Q: The target is the molybdopterin converting factor small subunit from Nocardia.

Target sequence: MTVRFVLPPSWPTLVGADLSELSTQATTIGQALTWLVDQHPIFGERIFDGERLAPWTIVCLNNTHILDLDTPIPAGDHELQIIPALVGG

Starting minibinder: SEERRQRILSEVKETIRELFSLFKSKNLILGIMMHYLSNVVKYFGMSPEDILNAVREVLDQLGVSEKDKREYISGVREAFKKLN

A model of the two together, with the target as the first chain:
């Protein structure tokens, strides 16, 4: 199960890198997002709130809104869209 | 604090604008808004009425039809009723 990331336009500037071809193999949404944060730890607090998806962050697998990190990723190629998180306080 | 409240409202409005720039499906956008805005109210203690006013402001700015505005506002209001 291949997942290609579609990140907010400001995130490549934030890390000073080209993120347009970022992809991984994953079986759940949580696995894919953990991989992304392992690559770029600065995204951690934008994506996760402890062990759960940050409630204020919007994640879509293809055109499906994802609410649960344990959501399985079906066979094939997929697009994981992340929309900017609020940083509280 | 009022500064924090205004910062959160500004970020909420920007997020809503981004949803409309990224997606075409009204049902997808509404579903996302219902979930996201409910969490903003719940986790940041924002007033539901302040959030509804912010949504209305962005929809006006984007030129959303009156029919669609009513659908978005009604859906978000219904989601806020479930916040207890």
């Amino acid at each position: 199960m291949t997942v290609r990331f579609v990140l907010p336009p400001s995130w490549p500037t934030l890390v000073g890198a080209d993120l347009s071809e970022l992809s991984t193999q994953a079986t759940t949404i949580g696995q894919a997002l953990t991989w992304l944060v392992d690559q770029h730890p600065i995204f951690g607090e934008r994506i996760f709130d402890g062990e759960r998806l940050a409630p204020w962050t919007i994640v879509c697998l293809n055109n499906t809104h994802i609410l649960d990190l344990d959501t399985p990723i079906p066979a094939g190629d997929h697009e994981l869209q992340i929309i900017p998180a609020l940083v509280g306080g | 604090s009022e500064e924090r409240r205004q910062r959160i409202l500004s970020e909420v409005k920007e997020t809503i604008r981004e949803l409309f720039s990224l997606f075409k499906s009204k049902n997808l956008i509404l579903g996302i808004m219902m979930h996201y805005l409910s969490n903003v109210v719940k986790y940041f203690g924002m007033s539901p009425e302040d959030i509804l006013n912010a949504v209305r402001e962005v929809l006006d700015q984007l030129g959303v039809s009156e029919k669609d505005k009513r659908e978005y506002i009604s859906g978000v209001r219904e989601a806020f009723k479930k916040l207890n």

A: All structures and effects of substitutions here are inferred by computation, not measured.

Q: The first step is Y43D. The binder's Y43, on helix 2, hydrogen-bonds to target R52 and rests against R52, P55 and W56. How would this change the predicted interaction?

A: It would weaken it, and no reliable binding pose emerges. Aspartate could in principle pair with arginine, but it probably cannot replace the ring's reach and packing surface.

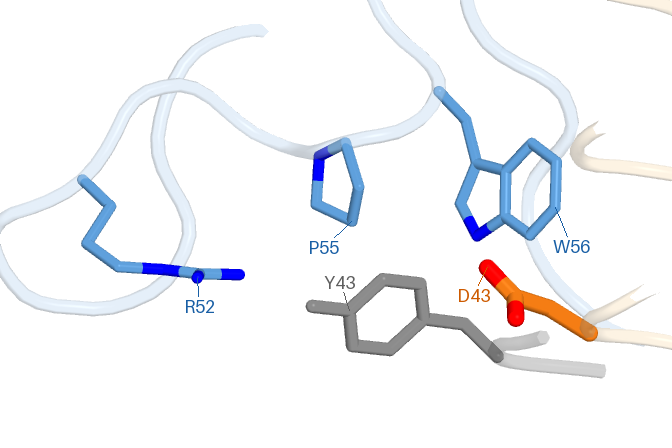
Y43D beside target R52, P55 and W56, with the old side chain gray, the new one orange and target residues blue. Each close-up shows one of several predicted models, with close polar atoms joined by dashes; a bond that most other predictions lack is treated as absent in the text.

Q: Next is L22I/H35Y/Y36F. Binder L22 touches target Q81 and I83, H35 touches H65 and L67, and Y36 touches W56 and I58. Is predicted binding increased, decreased or unchanged?

A: Increased, so this becomes the parent, the design that further substitutions build on. All three positions keep their partners, and Y35 also reaches target P55, hydrogen-bonding to its backbone. That bond may help, as may the less polar F36, but their shares cannot be separated.

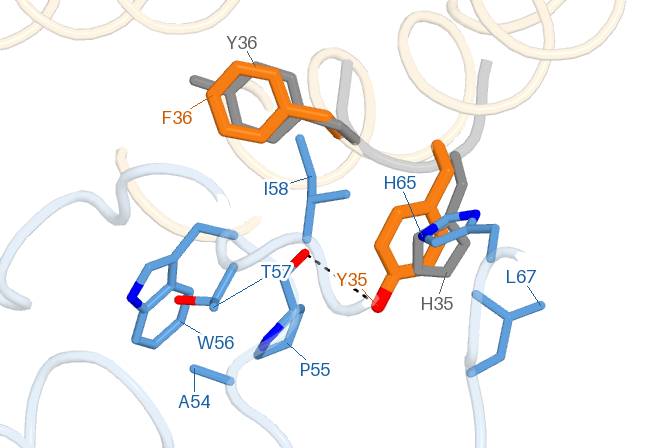
H35Y and Y36F near target P55, W56, I58, H65 and L67.

Q: In this parent, Y43 still meets target R52, P55 and W56. What consequence does Y43D have here?

A: Predicted binding becomes weaker. D43 only grazes target P55, and binder Y35 loses its bond and packing there. The ring likely helps seat this stretch of helix.

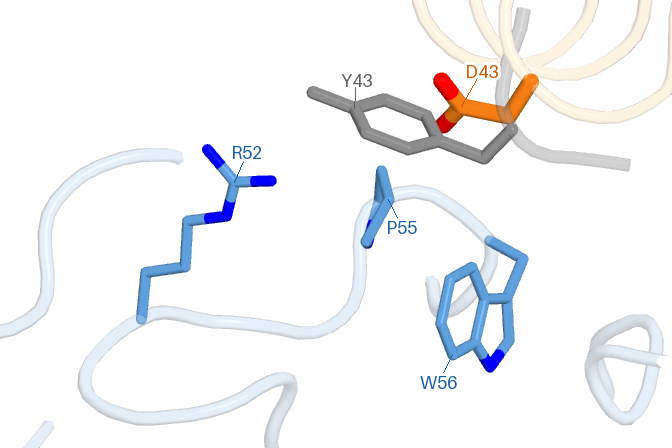
Y43D with target R52, P55 and W56.

Q: Binder F36 lies against target W56 and I58. How would F36H change the interaction?

A: It is predicted to weaken it. H36 keeps both partners and hydrogen-bonds to the W56 backbone, while binder Y43 stops packing against target R52. The new bond probably does not repay burying a smaller, more polar ring on a hydrophobic patch.

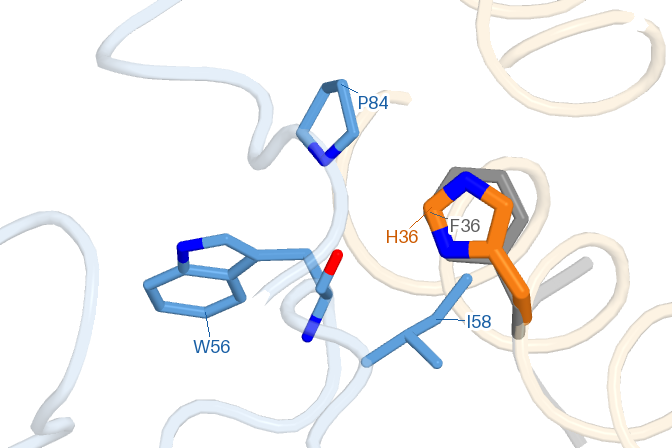
F36H near target W56, I58 and P84.

Q: Binder N39 touches target P55 and hydrogen-bonds to its backbone. How would you classify the predicted effect of N39Y on binding?

A: Decreased. Y39 touches P55 and W56 but lacks the bond. Binder Y35 and Y43 lose their hydrogen bonds too, and F36 leaves target W56, suggesting that the bulky ring displaces its neighbors.

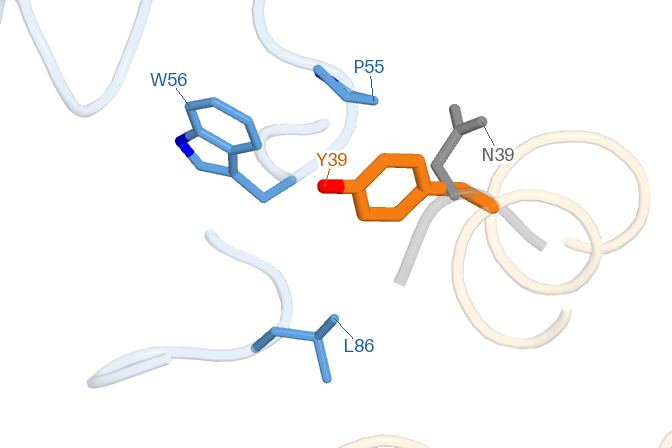
N39Y near target P55, W56 and L86.

Q: Binder E11 touches target L86, L28 brushes N63 and H65, and F44 sits against W56 and L86. What follows from E11T/L28R/F44Y?

A: Modelled binding becomes weaker, with no dependable pose. A charge at 28 or a hydroxyl among hydrophobic partners at 44 could be costly, but no substitution can be singled out.

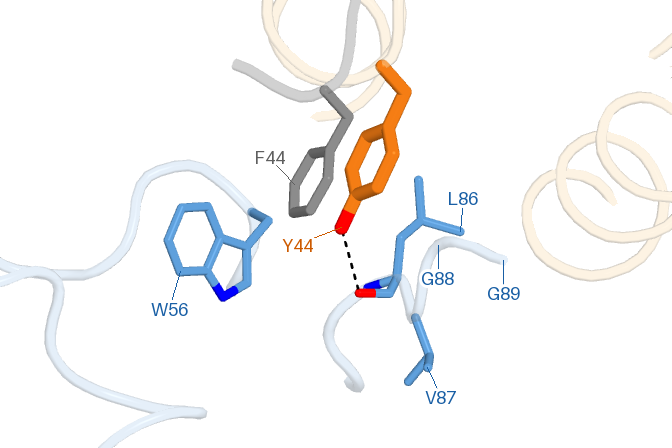
F44Y with target W56 and L86 through G89.

Q: On helix 1, binder E18 contacts target I83 and P84. How would E18D alter the interaction?

A: It is predicted to strengthen it, and D18 is carried forward. It touches target P8 and I83. Binder T15 gains A85, I22 gains P8 and F23 trades I83 for Q81, although Y35 loses its hold on P55. The shorter side chain may let helix 1 settle more snugly.

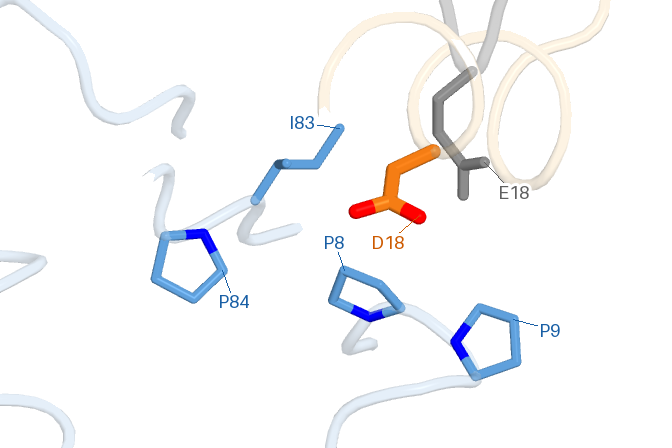
E18D among target P8, P9, I83 and P84.

Q: Binder E14 skims target S10, T15 touches A85, and F36 contacts W56, I58 and A85. Does E14Y/T15I/F36E raise predicted binding, lower it or leave it unchanged?

A: It lowers it sharply, leaving no credible pose. Burying a charge at 36 is a plausible cause, consistent with the histidine result, though the other substitutions may contribute.

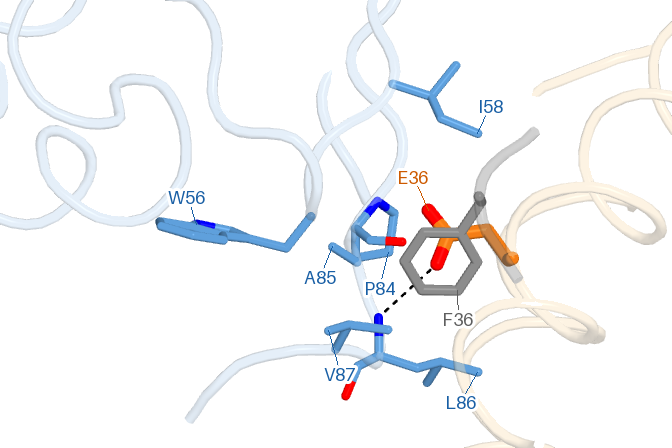
F36E near target W56, I58, A85 and L86.

Q: Binder S25, in a loop, has no lasting contact with the target. What consequence does S25D have?

A: Essentially none for predicted binding, so the parent stays. D25 also stays clear of the target. Elsewhere, binder E11 gains V87 and Y35 regains its P55 bond, while T15 and F36 lose A85, with no evident net effect.

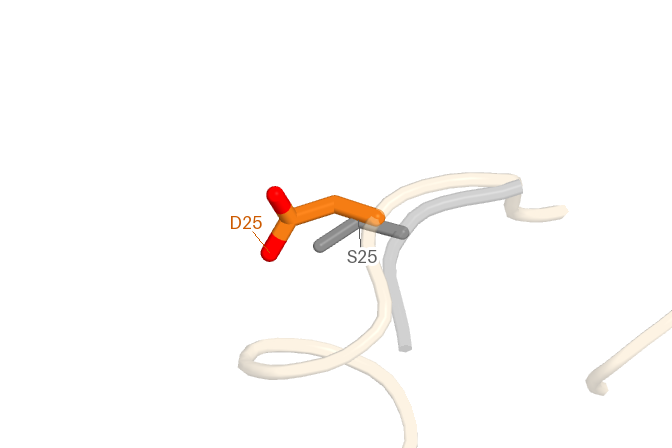
S25D, with no target residue close enough to show.

Q: Nearby, binder F23 touches target C60, N63 and Q81. What would F23A do to the interaction?

A: It would weaken it in the prediction. A23 makes no stable contact, and binder L19, I22 and F36 lose I58, P8 and A85, respectively. Binder K24 forms a salt bridge with target E79 and L28 reaches C60, but these apparently cannot replace the ring's packing.

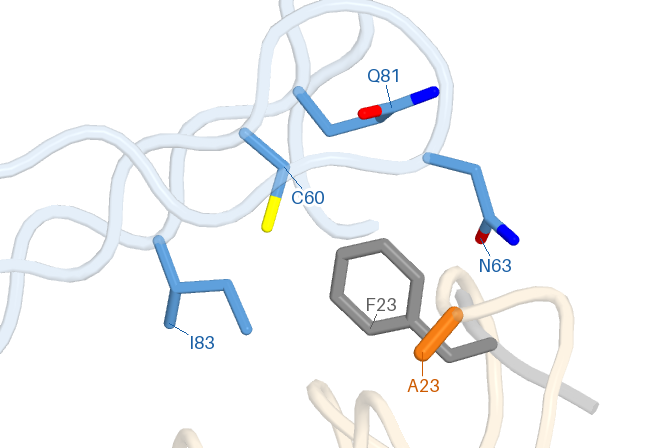
F23A with target C60, N63, Q81 and I83.

Q: Binder I32, on helix 2, rests on target I58 and H65. With I32L, is predicted binding increased, decreased or unchanged?

A: Increased, making this the parent. L32 keeps both partners and adds target C60, while binder Y35 recovers its bond and packing at P55. Leucine branches farther from the backbone, which probably fits this spot better at the same size.

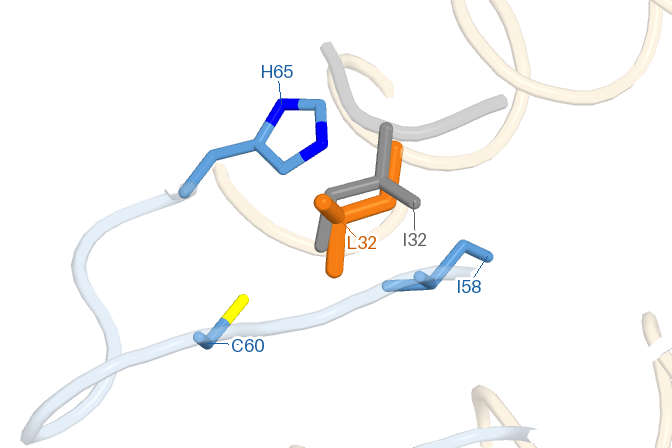
I32L beside target I58, C60 and H65.

Q: Binder I8 grazes target L86, S21 touches P9, and N39 bonds to the P55 backbone. What does I8Y/S21N/N39R mean for binding?

A: It is expected to become weaker. Y8 hydrogen-bonds to the target's G89 backbone, N21 only brushes P9, and R39 keeps the P55 bond while adding W56. Binder T15 and F36 lose A85, and F44 loses G88. The larger side chains may disturb that packing, but which matters is unclear.

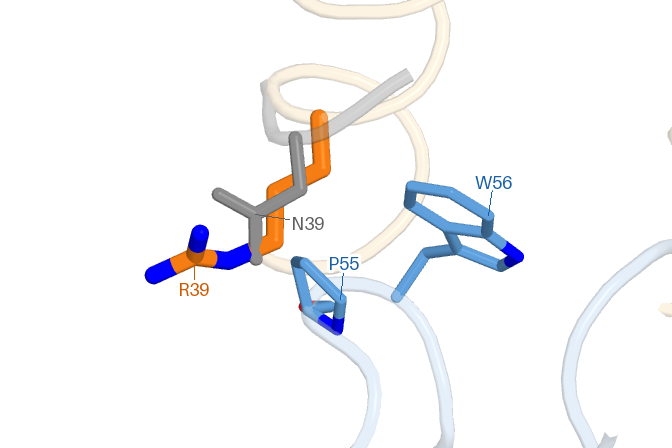
N39R next to target P55 and W56.

Q: Binder L32 sits against target I58, C60 and H65. How would L32Y change the interaction?

A: It is predicted to weaken it greatly, and no trustworthy pose remains. A site that accepts isoleucine and prefers leucine is probably too tight for tyrosine's ring and hydroxyl.

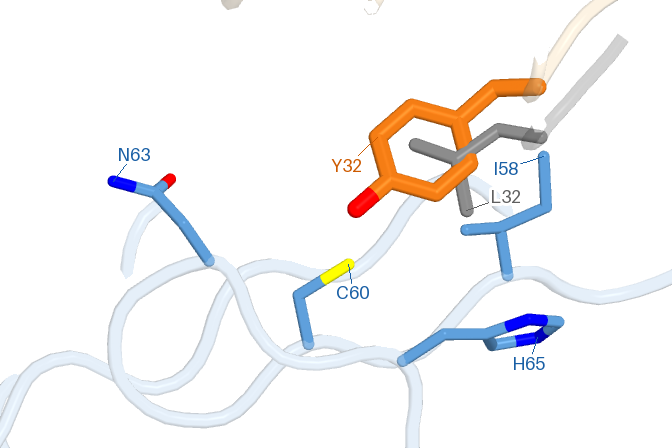
L32Y among target I58, C60, N63 and H65.

Q: Binder I8 lightly contacts target L86, F23 touches C60 and Q81, and Y43 touches P55 and W56. How would you classify predicted binding after I8F/F23L/Y43D?

A: Greatly decreased. F8 meets L86, L23 adds I83, and D43 retains only W56. Binder I22 gains V6 and L7 and N39 gains W56, but D18 loses P8 and I83, and L19 loses I58. Y43D is a suspect, having fared poorly alone, though it need not explain the whole drop.

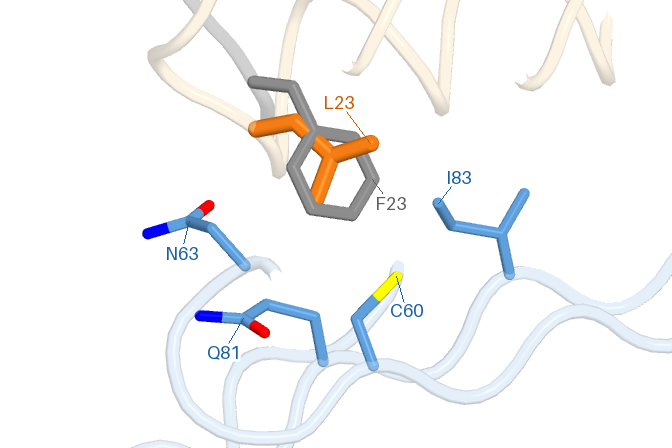
F23L near target C60, N63, Q81 and I83.

Q: Binder M33, on helix 2, makes no consistent target contact. What consequence does M33L have?

A: Predicted binding is about the same, and the parent is kept. L33 does not engage the target either, so this conservative swap likely leaves the interface alone.

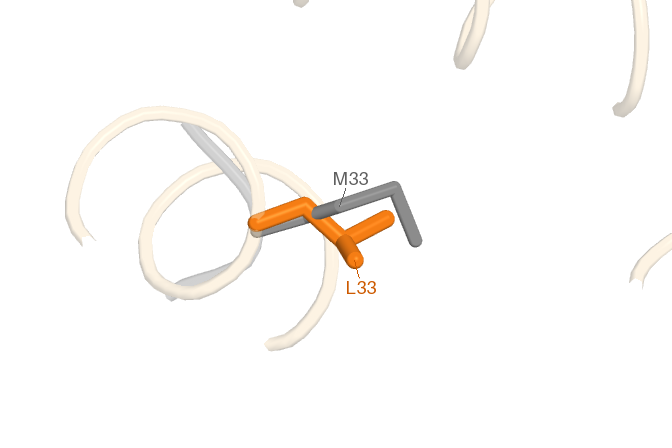
M33L, with no target residue within drawing range.

Q: Binder D18 touches target P8 and I83, L28 touches N63, and Y35 bonds to the P55 backbone while contacting P55, H65 and L67. How would D18E/L28E/Y35Q affect the interaction?

A: It is predicted to weaken it severely, with no convincing pose. This undoes a favorable substitution at 18, puts a charge at 28 and removes a ring at 35. Earlier parents bind in the predictions with E18, so that reversal alone seems an unlikely explanation.

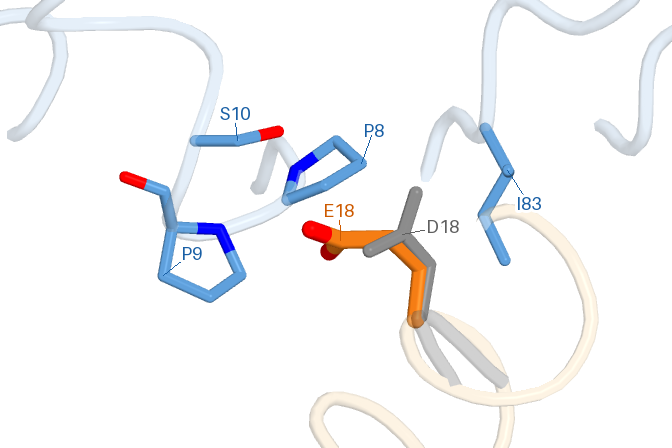
D18E laid onto the parent's pose, near target P8, P9, S10 and I83.

Q: Binder K81, on helix 4, has no persistent target contact. With K81E, is predicted binding increased, decreased or unchanged?

A: About unchanged, so the parent stands. E81 also makes no steady contact, which probably explains why reversing the charge matters so little.

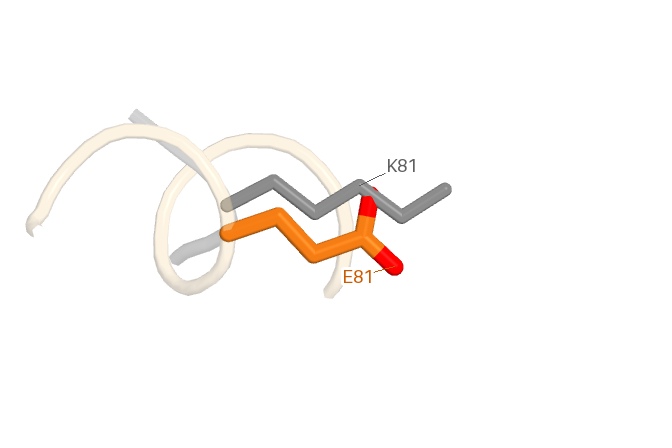
K81E, with no target residue near enough to draw.

Q: Which design comes out best overall?

A: The one carrying E18D/L22I/I32L/H35Y/Y36F. It has a confidently modelled interface and is predicted to bind far better than the start.

Final sequence: SEERRQRILSEVKETIRDLFSIFKSKNLILGLMMYFLSNVVKYFGMSPEDILNAVREVLDQLGVSEKDKREYISGVREAFKKLN

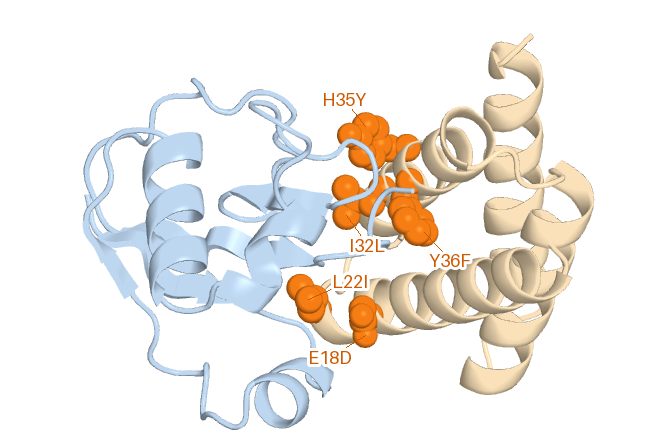
The final complex, with the target pale blue, the binder pale orange and side chains that differ from the start as orange spheres.

Q: What does this target want from a binder?

A: The predictions favor close, largely hydrophobic packing from two helices. On helix 2, that means leucine at 32 against target I58, C60 and H65, phenylalanine at 36 against W56 and I58, and tyrosine at 43 over P55 and W56. Binder N39 and Y35 hydrogen-bond to the target's P55 backbone, while V40 and F44 cover L86, though the separate worth of Y35, V40 and F44 is untested.

On helix 1, they favor a short aspartate at 18 near target P8 and I83, with binder L19 and I22 also against I83 and E11 pairing with R46. The loop that follows benefits from a large hydrophobic residue at 23, facing target C60 and Q81.

They disfavor tyrosine at 32 or 39, histidine and probably charge at 36, aspartate at 43 and alanine at 23. Binder positions 25, 33 and 81 tolerate the substitutions tried, and a new hydrogen bond or salt bridge need not make up for a poorer fit.